User: The target is 2-succinyl-6-hydroxy-2,4-cyclohexadiene-1-carboxylate synthase from Mycobacteriales, possibly just one domain: MTGQKPPLVLLHPFTSSGRIWDELVPLLSDHHTVYAPTGTGHRGGRTPQRRPVTTADLYDDAERWLDENNLDRPNLVGNSGGAGAAIELARRGRASSVCAISPAGFWSTSDGSAARVIRLVRLGGRVFRVMAPVAPLLLRTPLGRRLALRNFVCHGERLRPERAYALFFEDPLGCTIMNEVEPDEIQPLDPLPCPITLAWAQHARFVPAEPYGRIARDRLPGANWVDLPGTGHNAFIDAPQLVAKVILATTGAAS

The starting binder is a nanobody: QVQLVESGGGLVQAGDSLTLSCAASGRTFSIYSMGWFRQHPGKEREFVASILVSSGTTYYADSVKGRFTISRDDVKNMVYLQMNSLKPEDTAVYYCAAIQAVYSGGDANPYNYWGQGTQVTVSS

A model of the two together, with the target as the first chain:
């Protein structure tokens, strides 16, 4: 019976799937029962019950997933949009801790900054769809992987070609909700309902620490701040040992 | 969405080897983490082994480590349990299970899909 370990749920970034966490899971599973679900509308996830799918629908579905798995207040980790979901679940009283890795949503919907970000994400998605037929060729070499994936990770050359394709082409291509989900703004949260760490990748090209890390600290003033040196947006791919250490410190399971 | 059928059980002698198979139909295997559980008479199901979706990372109960090996073939939609150095205490009904998530735990509760089971009997 291994259900004695405290639960830890890993919430993937928008357009990805739970398999993006694979390198991290073995580093956490001695301390936690690890879950990495795939969200509604993503490759390998549930089909949406209705369209268009909103960010609120995704948060509600994440909470429903916790209920279905008898998880009241698990430890949460999220990256980018998944970090926004983790913070929202904490706001709802559904978290024992949060490690938010380069969270998306520390912008303003009133000044158009959120709309600019989602438009850029959607444009990037169209570019990836056009490149998908030639992507296996580009990913065949270490240099090709490093260059093609530079917006996501610092060390794409370390991924096997098939894994690089799976994570950065197959998963986004299987995301049926990419063009309908509108960005959400993470509201201030003070006092914090649980320990929260803001863990920011040094080279997070989609959600850079300036200005978004500064805004995050302003809106969550009780949160711990941790820099993740040498990492891109999906920091747990570049430095899984470093990220695991930060997570375990946040959950209280370290050492 | 997925249906699981175990096969390969039977009566063997202590020290023998046996391979259990689990065939999946319906949805493709490649979105599920897979596990093997077993149930001794009058007891609850207990974890034996699991293999994660995509990564192929495996987990084993302490009682079977070094003797049992789980593997998967996503082309054939098959999961296997190679059981070596069998002992009388391995006698149980063995169940194949699936969960649509990466799941590192050994609790049966999160698994949503279950086979009907196959009997393994190990005589001394």
């Amino acid at each position: 019976m291994t259900g004695q370990k405290p639960p830890l749920v890993l919430l993937h970034p928008f357009t990805s799937s739970g398999r993006i966490w694979d390198e991290l899971v073995p580093l956490l599973s001695d301390h936690h029962t690890v879950y990495a679900p795939t969200g509604t509308g993503h490759r390998g996830g549930r089909t949406p019950q209705r369209r268009p799918v909103t960010t609120a629908d995704l948060y509600d579905d994440a909470e429903r997933w916790l209920d279905e798995n008898n998880l009241d207040r698990p430890n949460l980790v999220g990256n980018s949009g998944g970090a926004g979901a983790a913070i929202e679940l904490a706001r709802r009283g559904r978290a024992s801790s949060v490690c938010a890795i380069s969270p998306a949503g520390f912008w303003s919907t009133s000044d158009g900054s959120a709309a600019r970000v989602i438009r850029l994400v959607r444009l990037g998605g169209r570019v990836f769809r056009v490149m998908a037929p030639v992507a296996p060729l580009l990913l065949r070499t270490p240099l090709g992987r490093r260059l093609a994936l530079r917006n996501f990770v610092c060390h794409g050359e370390r991924l096997r070609p098939e894994r690089a394709y799976a994570l950065f082409f197959e998963d986004p291509l299987g995301c049926t909700i990419m063009n309908e989900v509108e960005p959400d703004e993470i509201q201030p949260l003070d006092p914090l309902p649980c320990p929260i760490t803001l863990a920011w990748a040094q080279h997070a090209r989609f959600v850079p620490a300036e200005p978004y890390g500064r805004i995050a600290r302003d809106r969550l003033p009780g949160a711990n701040w941790v820099d993740l040196p040498g990492t891109g947006h999906n920091a747990f791919i570049d430095a899984p040992q470093l990220v695991a250490k930060v997570i375990l410190a946040t959950t209280g399971a370290a050492s | 969405q997925v249906q699981l059928v175990e096969s390969g059980g039977g009566l063997v002698q202590a020290g023998d080897s046996l391979t259990l198979s689990c065939a999946a139909s319906g949805r493709t295997f490649s979105i599920y983490s897979m596990g093997w559980f077993r149930q001794h008479p009058g007891k609850e199901r207990e974890f034996v082994a699991s293999i994660l979706v995509s990564s192929g990372t495996t987990y084993y109960a302490d009682s079977v480590k070094g003797r049992f090996t789980i593997s998967r073939d996503d082309v054939k939609n098959m999961v296997y349990l190679q059981m070596n150095s069998l002992k009388p205490e391995d006698t149980a009904v063995y169940y194949c299970a699936a969960i649509q998530a990466v799941y590192s735990g050994g609790d049966a509760n999160p698994y949503n899909y279950w086979g009907q089971g196959t009997q393994v009997t190990v005589s001394s």

Where is the site?

Model: It spans the target's helical stretch from G18 to S29, the strand T33 to Y35, loop residues including S17, A36, P37, R43 and G44, and nearby helix residues such as R163. Numbering is sequential along each chain, with no antibody scheme. All structures and outcomes here are computed, not measured. Each variant is compared with the baseline, the best design so far.

User: Up, down or flat: how does T57I affect binding?

Model: Up, and by a lot, in the prediction. The starting design has no reliable pose, whereas the new isoleucine in CDR2 rests against the target's P26. Replacing a hydroxyl with hydrocarbon probably suits proline's nonpolar ring. This variant becomes the baseline.

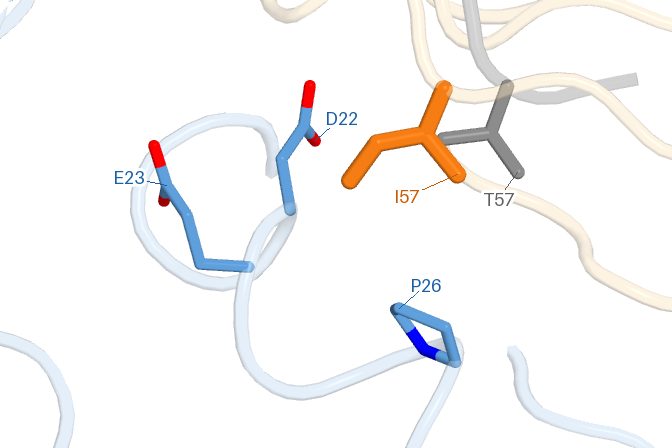
T57I beside target D22, E23 and P26, with the old side chain gray, the new one orange and target residues blue. Here and below, any dashes link polar atoms that lie close in one sampled model; the discussion ignores those that don't recur across predictions.

User: Is A108E an upgrade?

Model: No, a large predicted downgrade. Neither residue at this CDR3 position holds a lasting target contact, yet the pose moves and the binder's F29 comes off target R43. The added charge may disturb the loop, but the contacts don't establish a cause.

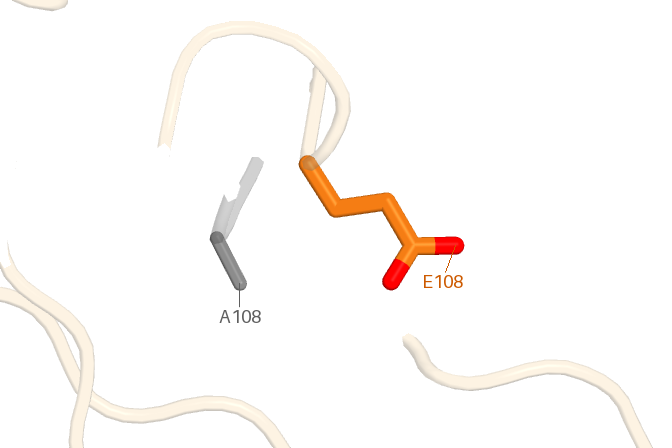
A108E, with no target residue near enough to draw.

User: Determine whether binding rises after G105A.

Model: No, predicted binding falls sharply. This CDR3 glycine only grazes target T33, and with alanine the binder has no dependable placement. The loop may need glycine's small size or backbone freedom.

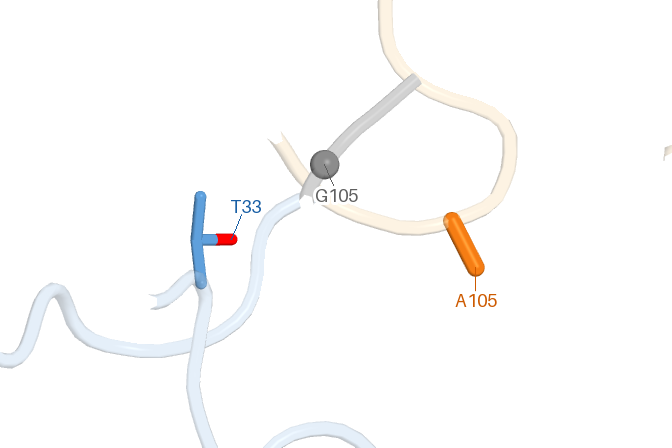
G105A overlaid on the baseline's pose, near target T33.

User: In your opinion, does S30I push affinity up or down?

Model: Neither direction, the prediction suggests. The CDR1 serine lies against target G44, and isoleucine reaches R43 too, while the binder's Y32 gains contact with target S17. However, the binder's F29 stops packing against R43 and G44, and its R27 loses a hydrogen bond to target G45. These changes seem to cancel, so the baseline stands.

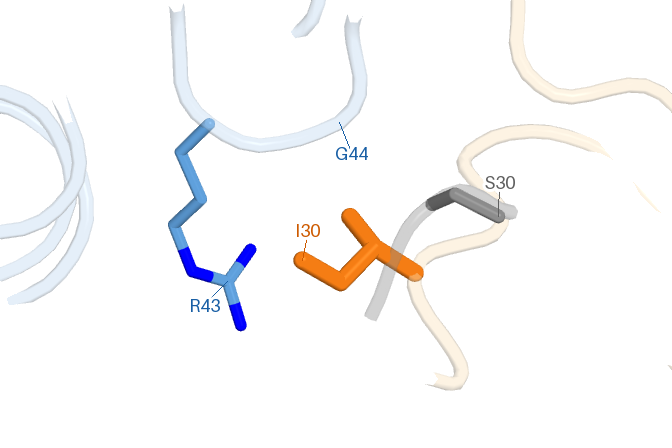
S30I beside target R43 and G44.

User: Does S54A weaken or strengthen binding?

Model: It weakens predicted binding greatly. The CDR2 serine sits against target R19 and hydrogen-bonds to R163. Alanine, lacking the hydroxyl, merely brushes D22, R160 and R163. The binder's F29 and Y32 also lose their packing on target R43 and R19, respectively. A small polar group seems to suit this arginine-rich spot.

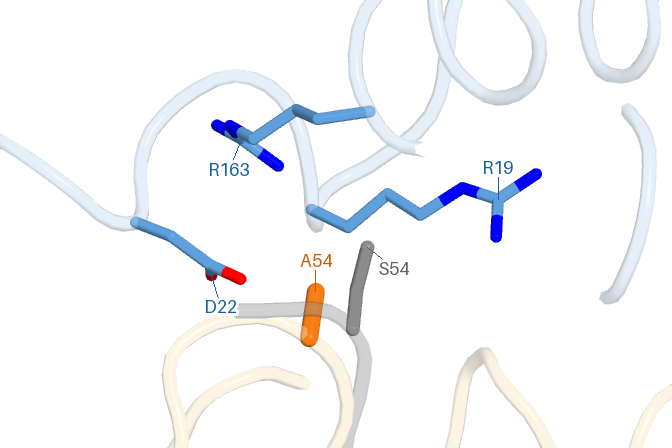
S54A among target R19, D22 and R163.

User: Is binding up, down or flat with G105D?

Model: Down steeply, as modelled. Glycine's light touch on target T33 again gives way to an uncertain pose. Since alanine also fares badly, having any side chain here is a likelier problem than charge alone.

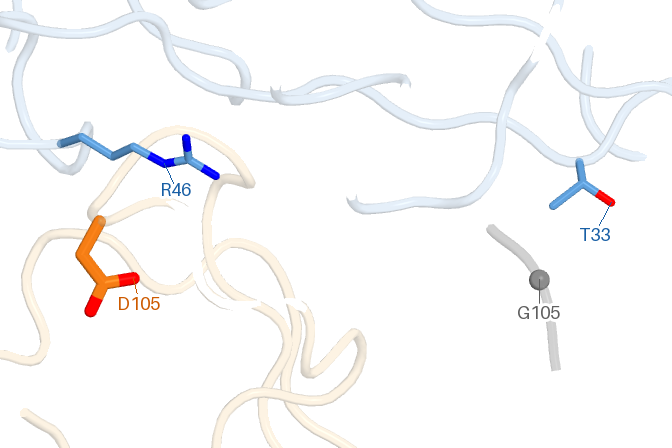
G105D overlaid on the baseline's pose, near target T33 and R46.

User: Would V102M be an upgrade?

Model: No, more of a predicted sidegrade. Like valine, methionine at this CDR3 position packs against target A36 and shares a backbone hydrogen bond with it. The longer chain also reaches W21 and V25, and the binder's Y59 gains a hydrogen bond to target S29. But the binder's L52 leaves V25, and its S54 loses R19 and R163. The gains apparently just offset the losses, and valine stays.

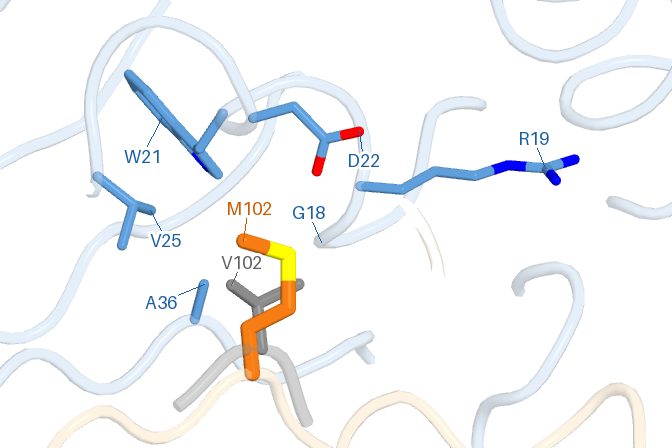
V102M among target G18, R19, W21, D22, V25 and A36.

User: Does binding rise after R27Y?

Model: No, it is predicted to fall a long way. The CDR1 arginine hydrogen-bonds to the backbone of target G45, while tyrosine finds no stable partner. The binder's L52 also slips off target V25. S30I loses the same hydrogen bond with no net cost, so that bond may not be the whole explanation.

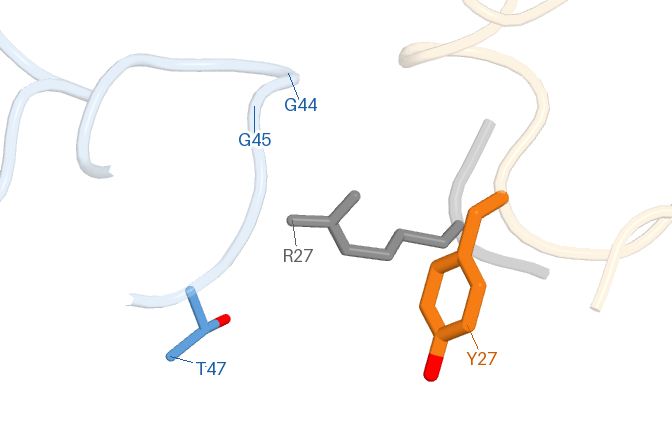
R27Y near target G44, G45 and T47.

User: Which way does S55N push affinity?

Model: Down, by the prediction. This CDR2 serine nestles against target D22 and hydrogen-bonds to it through both backbone and side chain. Asparagine makes only a bond to D22's backbone. The binder's Y59 gains a bond to target S29, but its L52 loses V25 and its S54 loses R19 and R163. The larger amide probably fits less snugly.

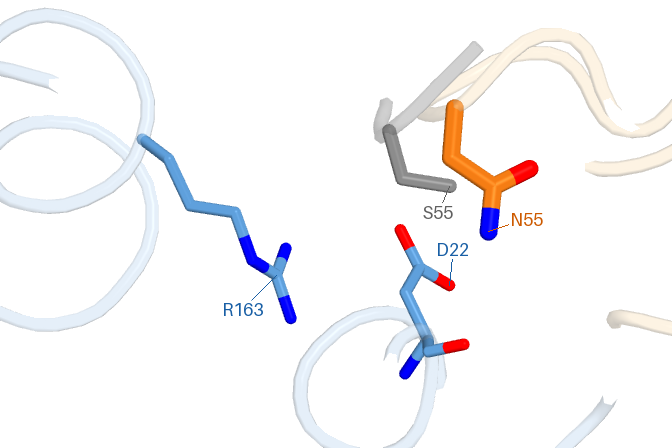
S55N beside target D22 and R163.

User: Does F29N strengthen binding or weaken it?

Model: It weakens modelled binding severely. The CDR1 phenylalanine lies against target R43 and G44, and its backbone hydrogen-bonds to R43. With asparagine, no convincing pose emerges. A smaller polar side chain may fail to support this loop.

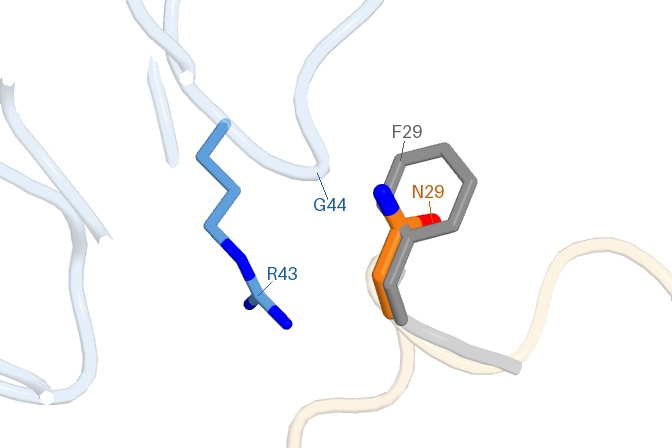
F29N overlaid on the baseline's pose, near target R43 and G44.

User: Up, down or flat for S54P?

Model: Far down, as computed. Serine's contacts with target R19 and R163 give way to an unresolved pose. Proline lacks the hydroxyl, as alanine does, and may also strain the CDR2 backbone.

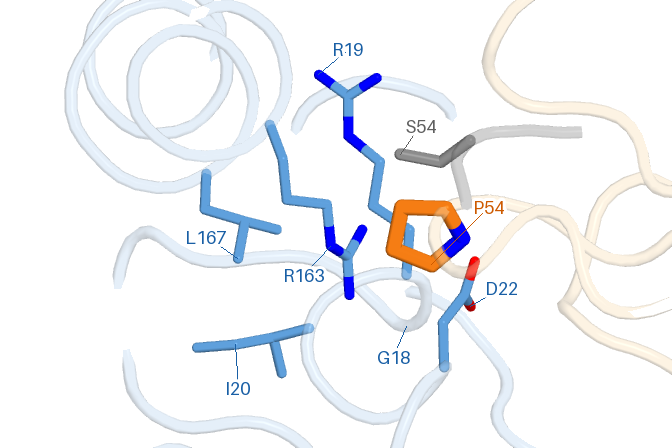
S54P overlaid on the baseline's pose, among target G18, R19, I20, D22, R163 and L167.

User: Does Y32E count as an upgrade?

Model: No, a major predicted downgrade. The CDR1 tyrosine packs against target R19 and hydrogen-bonds to S17 and the backbone of R43. Glutamate leaves the binder without a settled position. Even near arginines, a negative charge apparently cannot replace the ring and hydroxyl.

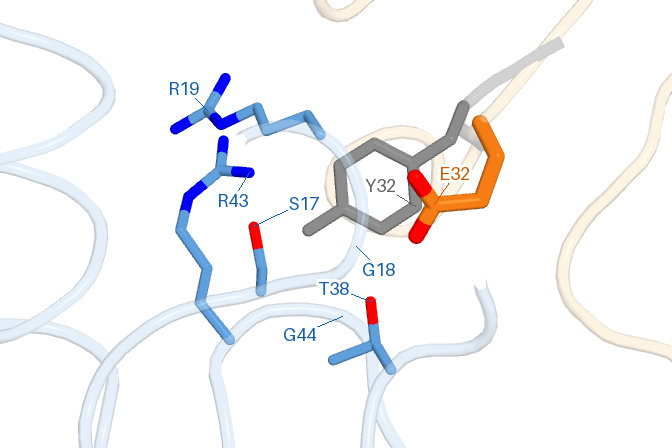
Y32E overlaid on the baseline's pose, among target S17, G18, R19, T38, R43 and G44.

User: Determine whether F29W raises binding.

Model: Yes, predicted binding rises. Tryptophan keeps the backbone hydrogen bond to target R43, although phenylalanine's packing on R43 and G44 disappears, as does the bond from binder R27 to target G45. The contacts don't explain the gain. Given the asparagine result, a large aromatic may help shape CDR1. This variant, which retains T57I, is the new baseline.

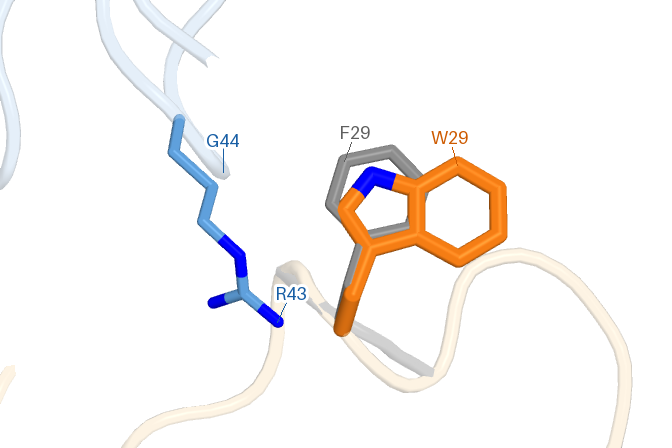
F29W beside target R43 and G44.

User: Do you think A101V pushes affinity up or down?

Model: Down heavily, in the prediction. The CDR3 alanine sits against target P37, and with valine the pose becomes unreliable. The space probably fits a methyl group but not a branched side chain.

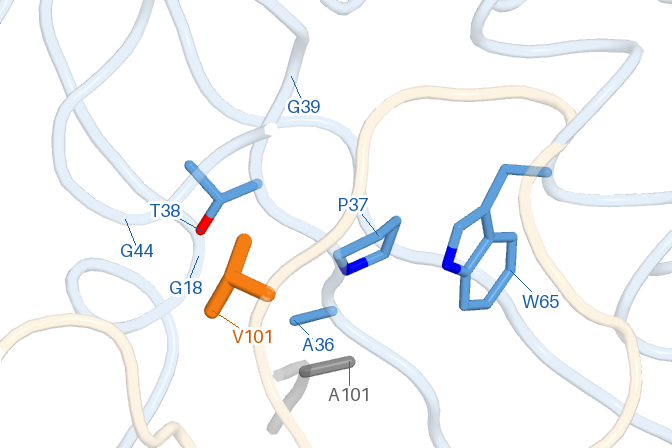
A101V overlaid on the baseline's pose, among target G18, A36, P37, T38, G39, G44 and W65.

User: Does Y59F weaken or strengthen binding?

Model: It strengthens predicted binding. The CDR2 tyrosine only skims target V25, P26 and S29, whereas phenylalanine settles against P26. The binder's Y32 also gains packing on target S17. Dropping the hydroxyl plausibly lets the ring sit better on the proline. The swap joins the baseline.

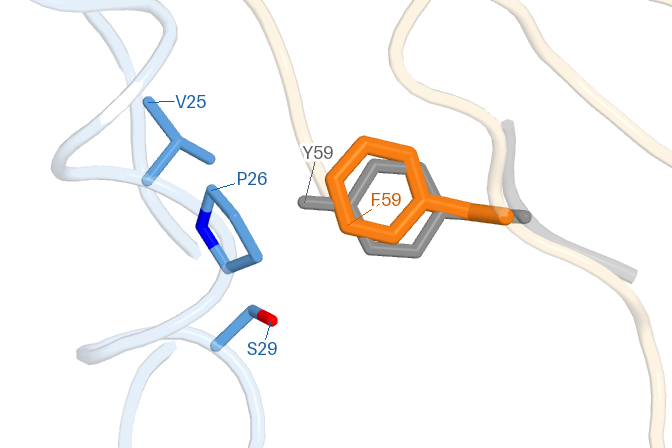
Y59F near target V25, P26 and S29.

User: Which design is best overall?

Model: The one combining T57I, F29W and Y59F, which has a confidently modelled interface and is predicted to bind far better than the start: QVQLVESGGGLVQAGDSLTLSCAASGRTWSIYSMGWFRQHPGKEREFVASILVSSGITFYADSVKGRFTISRDDVKNMVYLQMNSLKPEDTAVYYCAAIQAVYSGGDANPYNYWGQGTQVTVSS

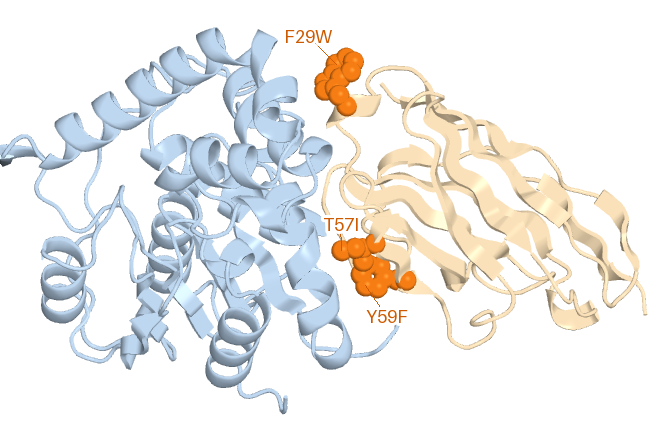
The whole final complex, with the target pale blue, the binder pale orange and side chains that differ from the start as orange spheres.

User: What does this target want from a binder?

Model: The predictions favor nonpolar side chains around the target's P26, supplied by binder I57 and F59, with L52 against target D22 and V25. Next to these, they favor serines at binder positions 54 and 55, hydrogen-bonding to target R163 and D22, respectively.

In CDR1, they favor a large aromatic at 29, preferably tryptophan, and tyrosine at 32 to bridge target S17, R19 and R43. Arginine is preferred to tyrosine at 27, although its hydrogen bond is dispensable.

CDR3 follows the target's strand and adjoining loop. Binder V102 and S104 form backbone hydrogen bonds with target A36 and V34, while binder Y103 and P110 lie against target Y35. The predictions favor keeping alanine at binder position 101 and glycine at 105. Extra bulk is tolerated at 30 and 102 without benefit. The swaps to avoid are those that enlarge 55, 101 or 105, remove the hydroxyl at 54, put asparagine at 29, or place glutamate at 32 or 108.